Interviewer: How does a small binder grip a surface where exposed hydrophobic side chains lie among charges and open backbone? That is the problem posed by this DUF934 domain-containing protein from Erythrobacteraceae.

The target sequence is: MPLLDAKGLTQDEATFVELDALDSVLCDRGPGDRIGVQVPAEADGESLARGASRADLIAITFEKTGNGRIFSLAETLRQRGYRGTIRVVGPLIPDQFAFALACGIDQVEITEEHLARQPLEQWRAAAATITRTYVGPDGIFARRAQARKAERGAA

The starting 66-residue minibinder is: GLDFYENYKYDDIEEVMSYEYKKRYRVLVRMKNGDYVYLPFKTKKEFDEFLKEARKYVGEIYKLEV

Predicted complex (target, then binder):
């Protein structure tokens, strides 16, 4: 299945394991092994953040276009300090890719049929033209908004 | 012309997408010029006020399922 990041088509291979096997697999892994966990969008974010903190990659699966829980789950992971790759796997559309990137999602995996209907240029445009990026729970976005209000008030 | 953020005007909005879940109030706005503006509102009041005003210009808000 095609994999997209903010730059376009990419490759990022990982061995996926069940969450309850993660610690065991990490203990035995070889140099350069990239270990991921795959979870549904309905997963509990706080539990996932604790249990998957050492995974190189978390893949969040969903079945319907318009599932909003993928964004909330990614935000929880980032707020709890997850530094690995966050991937979503399912029927995302280019507008939602801009939303995903703003929420801390790095990659989307879609079918070849889906990519044929919504060409790569739309995904690249969404990634390139998002003007407000999520940067954390009390990040620079909130401070920049406050500073810009002060500038308008002073004028 | 009313502005909703940094000189982005409501009547230049093409589409609005939103979700509300576990006290998160998130909006993504697509502008007619192709820009995307992400709005992570901290309060339900601000979120509801934005959507109420935006609805006057776009008619429907694309509410994500949660």
């Amino acid at each position: 299945m095609p994999l997209l990041d903010a730059k376009g088509l990419t490759q990022d291979e990982a061995t996926f394991v069940e969450l309850d096997a993660l610690d065991s697999v990490l203990c035995d892994r070889g140099p350069g092994d990239r270990i991921g966990v795959q979870v549904p969008a309905e997963a509990d974010g706080e539990s996932l953040a604790r249990g998957a903190s050492r995974a190189d990659l978390i893949a969040i699966t969903f079945e319907k276009t318009g599932n909003g829980r993928i964004f909330s789950l990614a935000e929880t992971l980032r707020q709890r300090g997850y530094r690995g790759t966050i991937r979503v796997v399912g029927p995302l559309i280019p507008d939602q890719f801009a939303f995903a990137l703003a929420c801390g999602i790095d990659q989307v995996e879609i079918t070849e049929e889906h990519l044929a209907r919504q060409p790569l240029e739309q995904w690249r445009a969404a990634a390139a033209t998002i003007t407000r990026t999520y940067v954390g729970p009390d990040g620079i976005f909130a401070r920049r908004a406050q500073a810009r209000k002060a500038e308008r008030g002073a004028a | 012309g009313l502005d909703f953020y940094e000189n982005y005007k409501y009547d230049d909005i093409e589409e609005v997408m939103s979700y509300e879940y576990k006290k998160r109030y998130r909006v993504l706005v697509r502008m007619k010029n192709g820009d995307y503006v992400y709005l992570p509102f901290k309060t339900k009041k601000e979120f509801d006020e934005f959507l109420k005003e935006a609805r006057k210009y776009v008619g429907e808000i694309y509410k994500l399922e949660v």

Designer: The binder lays its sheet across the target's helices around F71 and F99, between acidic E75 and D95, and pairs an edge strand with the target backbone near T131. All structures and effects here are computational predictions, judged at the interface rather than measured.

Interviewer: What do the binder mutations L2H, Y5A and D35K do?

Designer: They are predicted to boost binding, and this variant becomes the incumbent, the design to beat. Position 2 has no stable contact either way. A5 gives up the tyrosine's hydrogen bond to target R132 and packing on R132 and F141. Where D35 grazed target T129, K35 packs on T133. No single mutation can be credited.

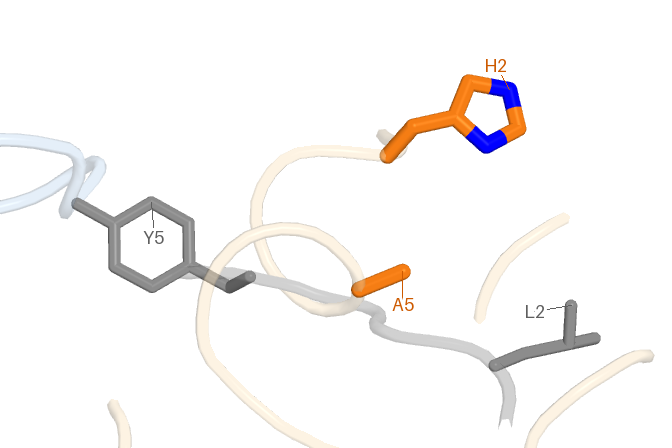
Y5A and L2H, with old side chains gray and new ones orange; target residues, blue in these close-ups, are too distant to appear. Each close-up shows one of several predicted models, with close polar atoms joined by dashes; the text counts only contacts that most of the models share.

Interviewer: And M17L with R24Q?

Designer: Predicted affinity is much lower. On the first strand, M17 packed against target Q96 and F99, whereas leucine only brushes D95 and F99. On the second, glutamine keeps hydrogen bonds to target S72 and T76 but loses arginine's hold on Q79, E75 and the S72 backbone. Either loss could matter.

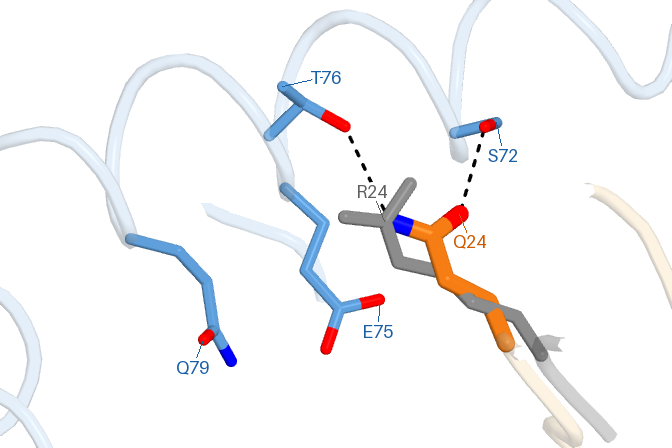
R24Q with target S72, E75, T76 and Q79.

Interviewer: What about P40A?

Designer: The prediction is essentially level, so the incumbent stays. Proline had no lasting contact on this edge strand. Alanine, which has a free backbone NH, pairs with target T133 and V135 and packs on Y134. These added contacts bring no evident advantage.

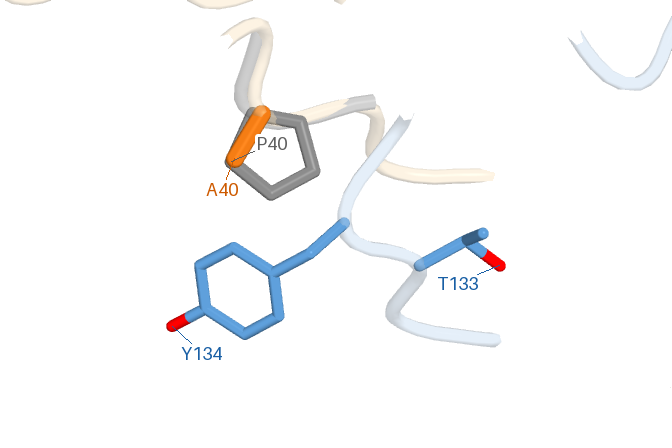
P40A with target T133 and Y134.

Interviewer: How do D3Y, P40W and E65T fare?

Designer: They come out far behind in the prediction. Position 3 remains unengaged, W40 packs on target F141, and T65 keeps the backbone bonds to target G66 and G68 while adding a bond to G66. Binder Y38 loses target C103, but the contacts hardly explain so large a drop.

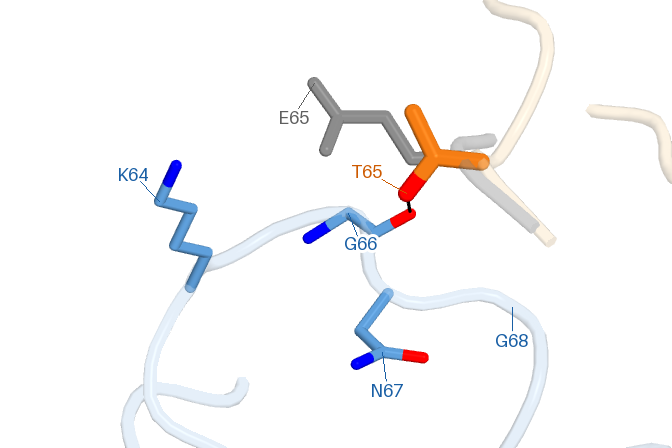
E65T with target K64, G66, N67 and G68.

Interviewer: Y21F, K35D and R55K?

Designer: That combination is predicted to diminish binding. Without a hydroxyl, F21 loses the hydrogen bond to target R69, and it also leaves S72. D35 exchanges packing on target T133 for a faint touch on T129, while helix position 55 stays out of contact. The cost cannot be apportioned.

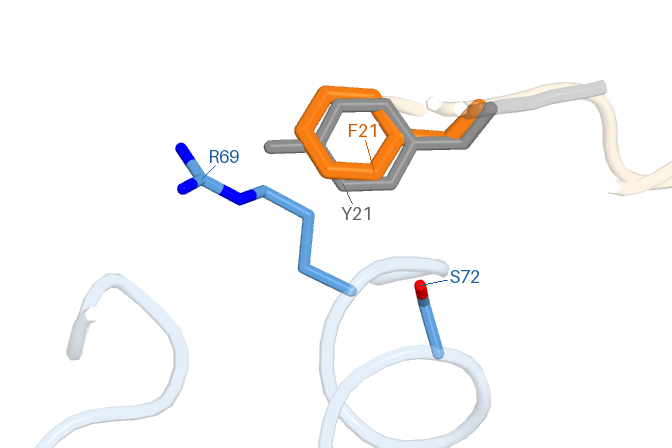
Y21F with target R69 and S72.

Interviewer: What follows from D3S, G34S and L39E?

Designer: Predicted affinity falls sharply. S3 makes no stable contact, S34 preserves the backbone bond to target T129, and position 39 goes from grazing target Y134 to grazing R132. That explains little, though replacing a glycine or putting a charge in leucine's place might strain the binder's fold.

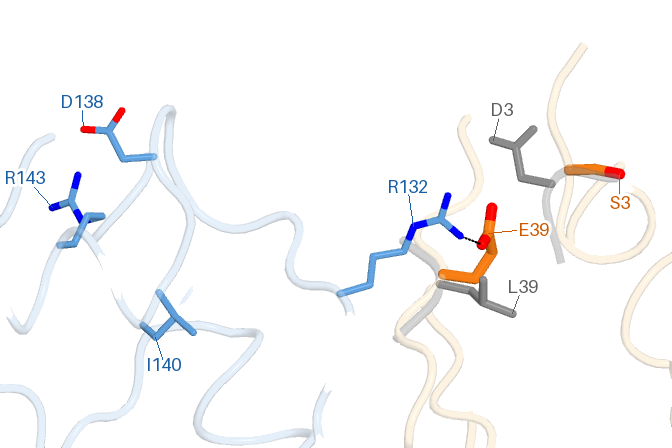
L39E and D3S with target R132, D138, I140 and R143.

Interviewer: Take M17N, Y21W and R26A.

Designer: This variant lands far behind in the prediction, with no reliable binding arrangement. The mutations remove the methionine lying on target F99, enlarge the ring beside R69, and delete the arginine that forms a salt bridge with E75. Any of these could be responsible.

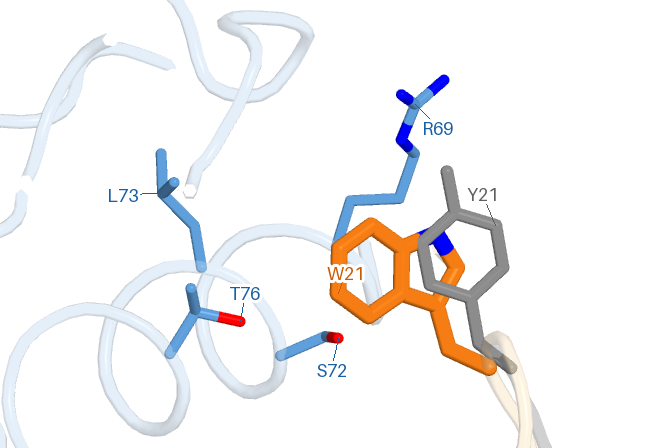
Y21W overlaid on the earlier pose, with target R69, S72, L73 and T76.

Interviewer: What if Y21F is paired with D3H?

Designer: Predicted binding is about unchanged, and the incumbent remains. H3 has no regular partner. F21 again lacks the hydrogen bond to target R69, but here packs on both R69 and S72. The hydroxyl therefore seems dispensable as long as the ring stays seated.

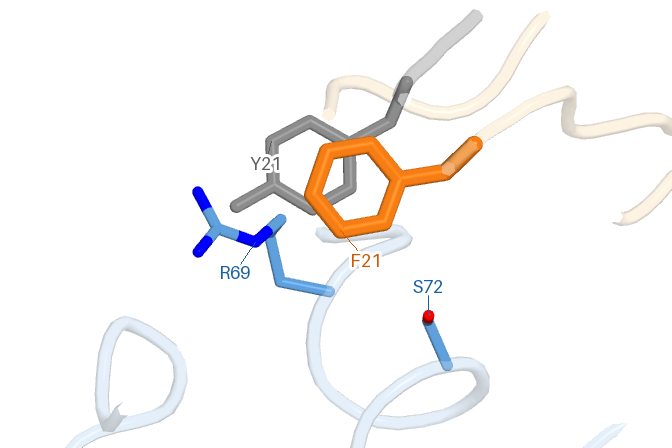
Y21F with target R69 and S72.

Interviewer: And M17V, Y62L and L64Y?

Designer: They are predicted to diminish binding greatly, and no trustworthy pose emerges. Y62 only skimmed the target, but M17 and L64 both packed on its F99, with L64 also against G66, G68 and F71. A shorter residue at 17 and a bulkier one at 64 may spoil that fit.

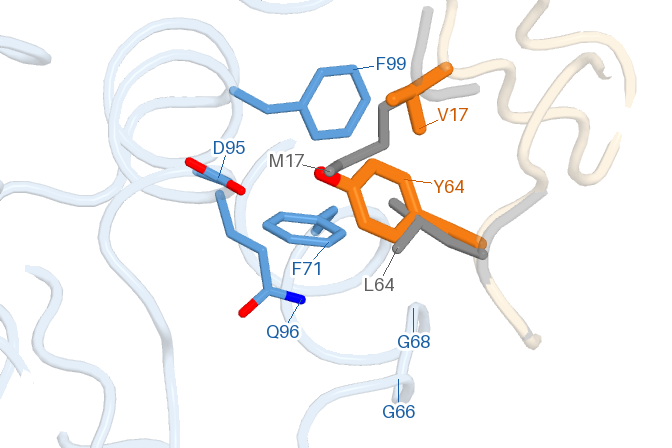
L64Y and M17V with target G66, G68, F71, D95, Q96 and F99.

Interviewer: What does R24I do alone?

Designer: Predicted affinity is far lower. Isoleucine still packs on target E75 but cannot hydrogen-bond to S72, T76 or Q79. New contacts from binder R26 and Y38 to E75 do not compensate. This polar patch apparently needs arginine's reach and hydrogen-bond donors, which would fit the glutamine variant too.

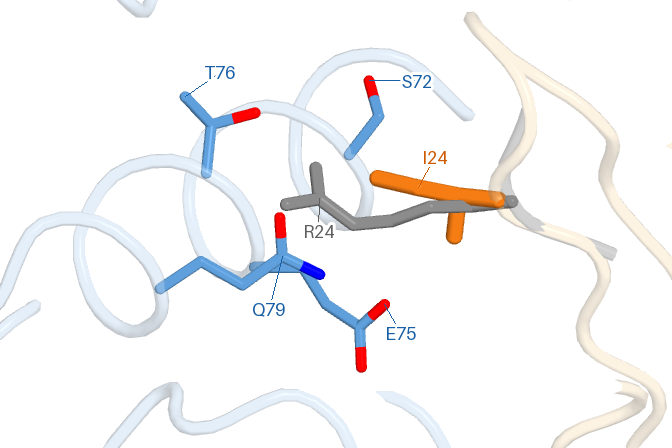
R24I with target S72, E75, T76 and Q79.

Interviewer: How about R24K, L39W and P40E?

Designer: They trail far behind in the prediction, and the binder sits differently. K24 leaves arginine's partners and merely grazes target D95, while W39 and E40 find no stable contact. Positive charge alone may be insufficient at 24, although the other mutations cloud that inference.

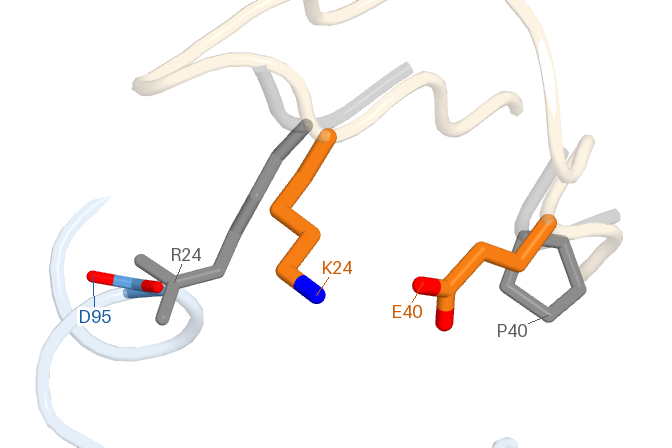
R24K and P40E with target D95.

Interviewer: N7S with L39V?

Designer: Predicted affinity holds about steady, so neither is kept. S7, previously an unengaged asparagine, brushes target I140. V39 packs on I140 where leucine skimmed Y134, and binder Y8, Y10 and I13 gain contact with target F141. Extra packing at this margin seems to count for little.

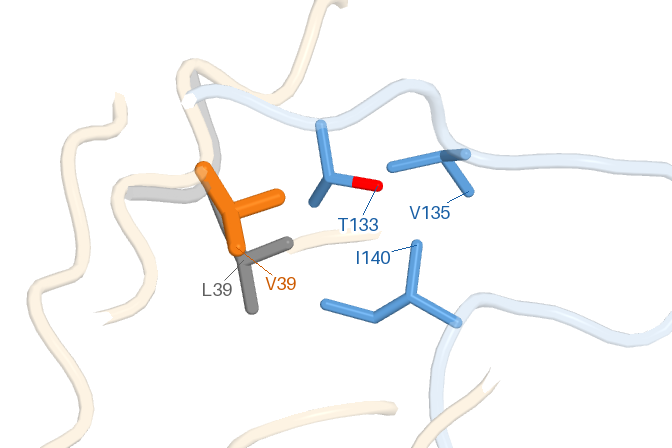
L39V with target T133, V135 and I140.

Interviewer: What about D3H with S18Y?

Designer: The pair comes out ahead in the prediction and becomes the incumbent. Position 3 still has no stable contact, and Y18 lightly touches target F99, where serine touched nothing. Such sparse contacts do not explain the gain. D3H appeared earlier without benefit, which hints at Y18 but does not isolate it.

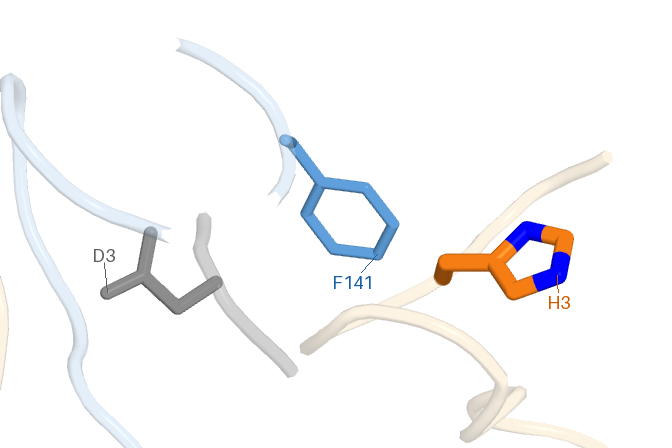
D3H with target F141.

Interviewer: And R26L by itself?

Designer: It is predicted to diminish binding severely. Leucine packs on target F71, E75 and F99 but forfeits the salt bridge to E75, and binder Y19 slips off both phenylalanines. Arginine probably suits this boundary because its hydrocarbon stem covers F99 while its charged tip satisfies E75.

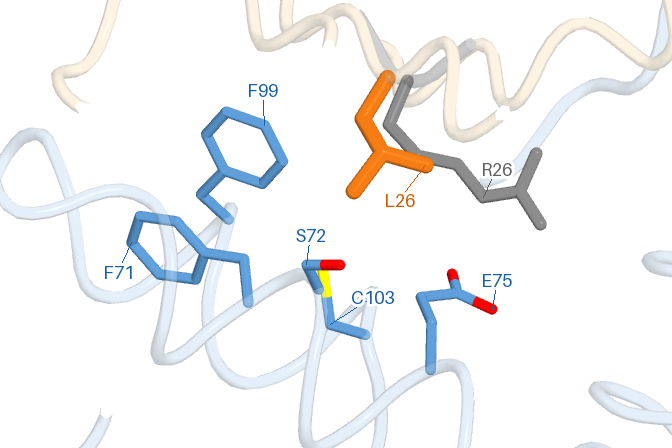
R26L with target F71, S72, E75, F99 and C103.

Interviewer: How do F4W, E15K and L64I compare?

Designer: Predicted affinity is lower. W4 newly brushes target T133 and V135, and K15 turns a like-charge encounter with target D95 into a salt bridge. However, I64 keeps only target F71 and F99, losing G66 and G68, and binder Y21 and V66 lose hydrogen bonds to R69. Those losses may outweigh the new charge pair.

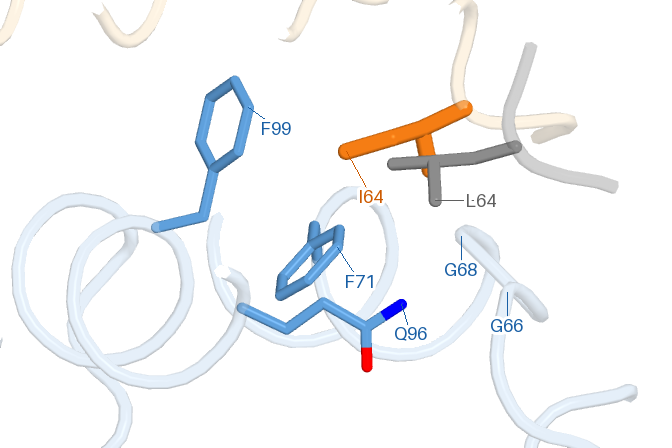
L64I with target G66, G68, F71, Q96 and F99.

Interviewer: E6D and Y8S?

Designer: They leave predicted binding much the same and are not carried forward. The shorter D6 loses a salt bridge to target R144 and just grazes I140, while S8 gives up a faint contact with T131. This binder loop appears tolerant, perhaps because Y10 and I13 pick up packing on target F141.

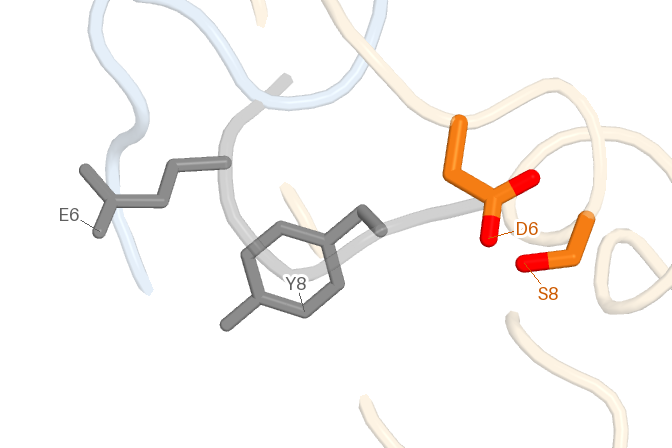
E6D and Y8S, with no target residue near enough to be drawn.

Interviewer: What happens with E15M?

Designer: It is predicted to boost binding, giving a new incumbent. Glutamate held a negative charge near target D95, and neutral methionine packs against that residue instead. Relief of repulsion is a likely reason, even though binder Y36 loses a backbone bond to target T129. Lysine also removed the repulsion, but its companion mutations may have masked any benefit.

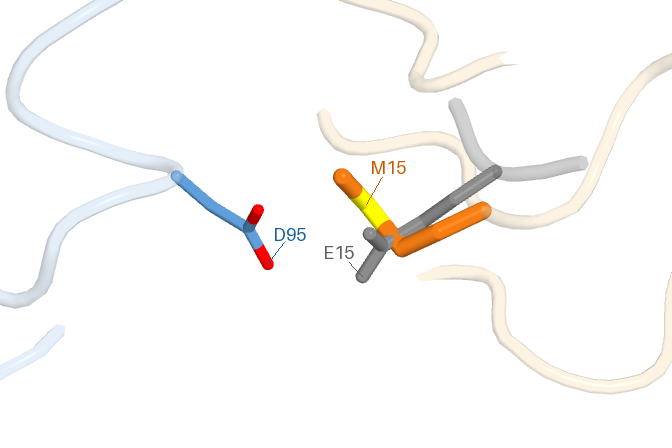
E15M with target D95.

Interviewer: And Y21E, R24E and L28F?

Designer: The variant falls far behind in the prediction and has no dependable pose. It removes the ring on target R69, puts an acid where arginine paired with E75, and enlarges the leucine lying on A98 and F99. Repulsion and crowding are both plausible.

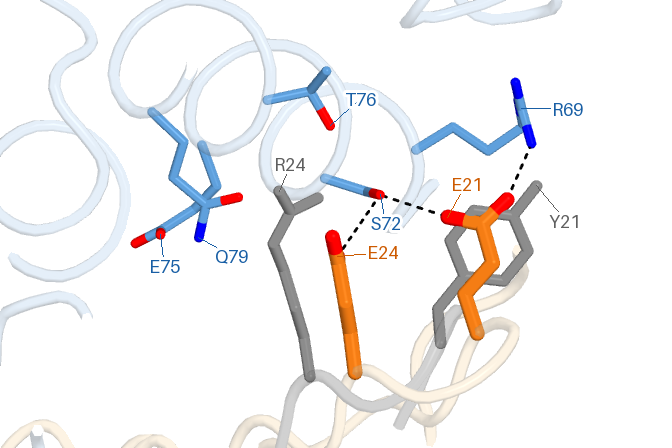
R24E and Y21E with target R69, S72, E75, T76 and Q79.

Interviewer: What about H2L and A5Y?

Designer: Predicted affinity barely moves, so the incumbent stands. L2 remains unengaged, while Y5 packs on target T133 and I140, where alanine only brushed T133. Since these restore the starting residues, the first variant's gain may owe most to D35K, though the background has since changed.

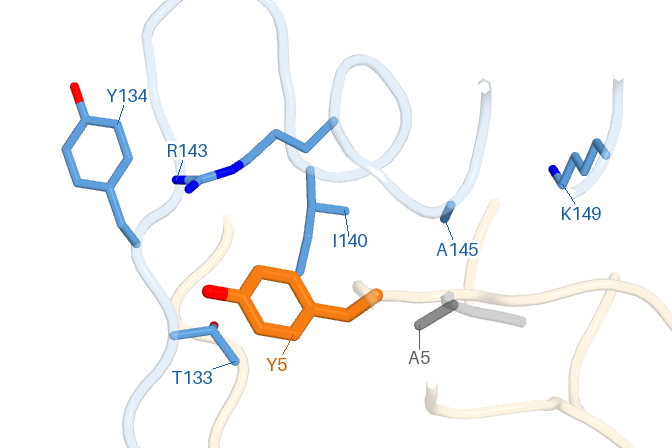
A5Y with target T133, Y134, I140, R143, A145 and K149.

Interviewer: Which design is best overall?

Designer: The one carrying L2H, D3H, Y5A, E15M, S18Y and D35K. Its predicted affinity is far higher than the starting design's, and its interface is modelled with confidence.

Its sequence is: GHHFAENYKYDDIEMVMYYEYKKRYRVLVRMKNGKYVYLPFKTKKEFDEFLKEARKYVGEIYKLEV

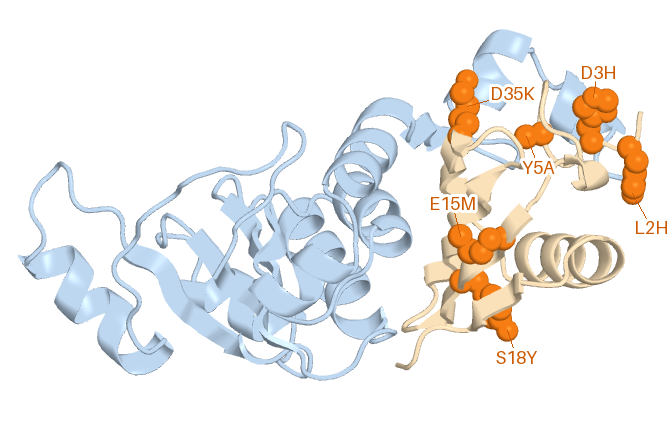
The final complex, with the target pale blue, the binder pale orange, and side chains that differ from the start as orange spheres.

Interviewer: So what does this target want from a binder?

Designer: The predictions favor a hydrophobic center with well-matched polar edges. Binder M17, Y19, L28, Y38 and L64 cover target F99 and its neighbors, while Y36 and Y38 pair with the target's strand. Variants resizing 17, 28 or 64 all fare worse, though always alongside other mutations.

The clearest preferences are arginine at binder 24, for target S72, E75, T76 and Q79, and arginine at 26, for E75 and F99. Beside target D95, they favor methionine over an acid at binder 15, with R30 supplying a salt bridge. Position 21 appears to accept tyrosine or phenylalanine against target R69, and lysine at 35 is a more tentative preference. Avoid trading either key arginine for hydrophobic packing, and expect little predicted benefit from simply adding contacts near target I140 and F141.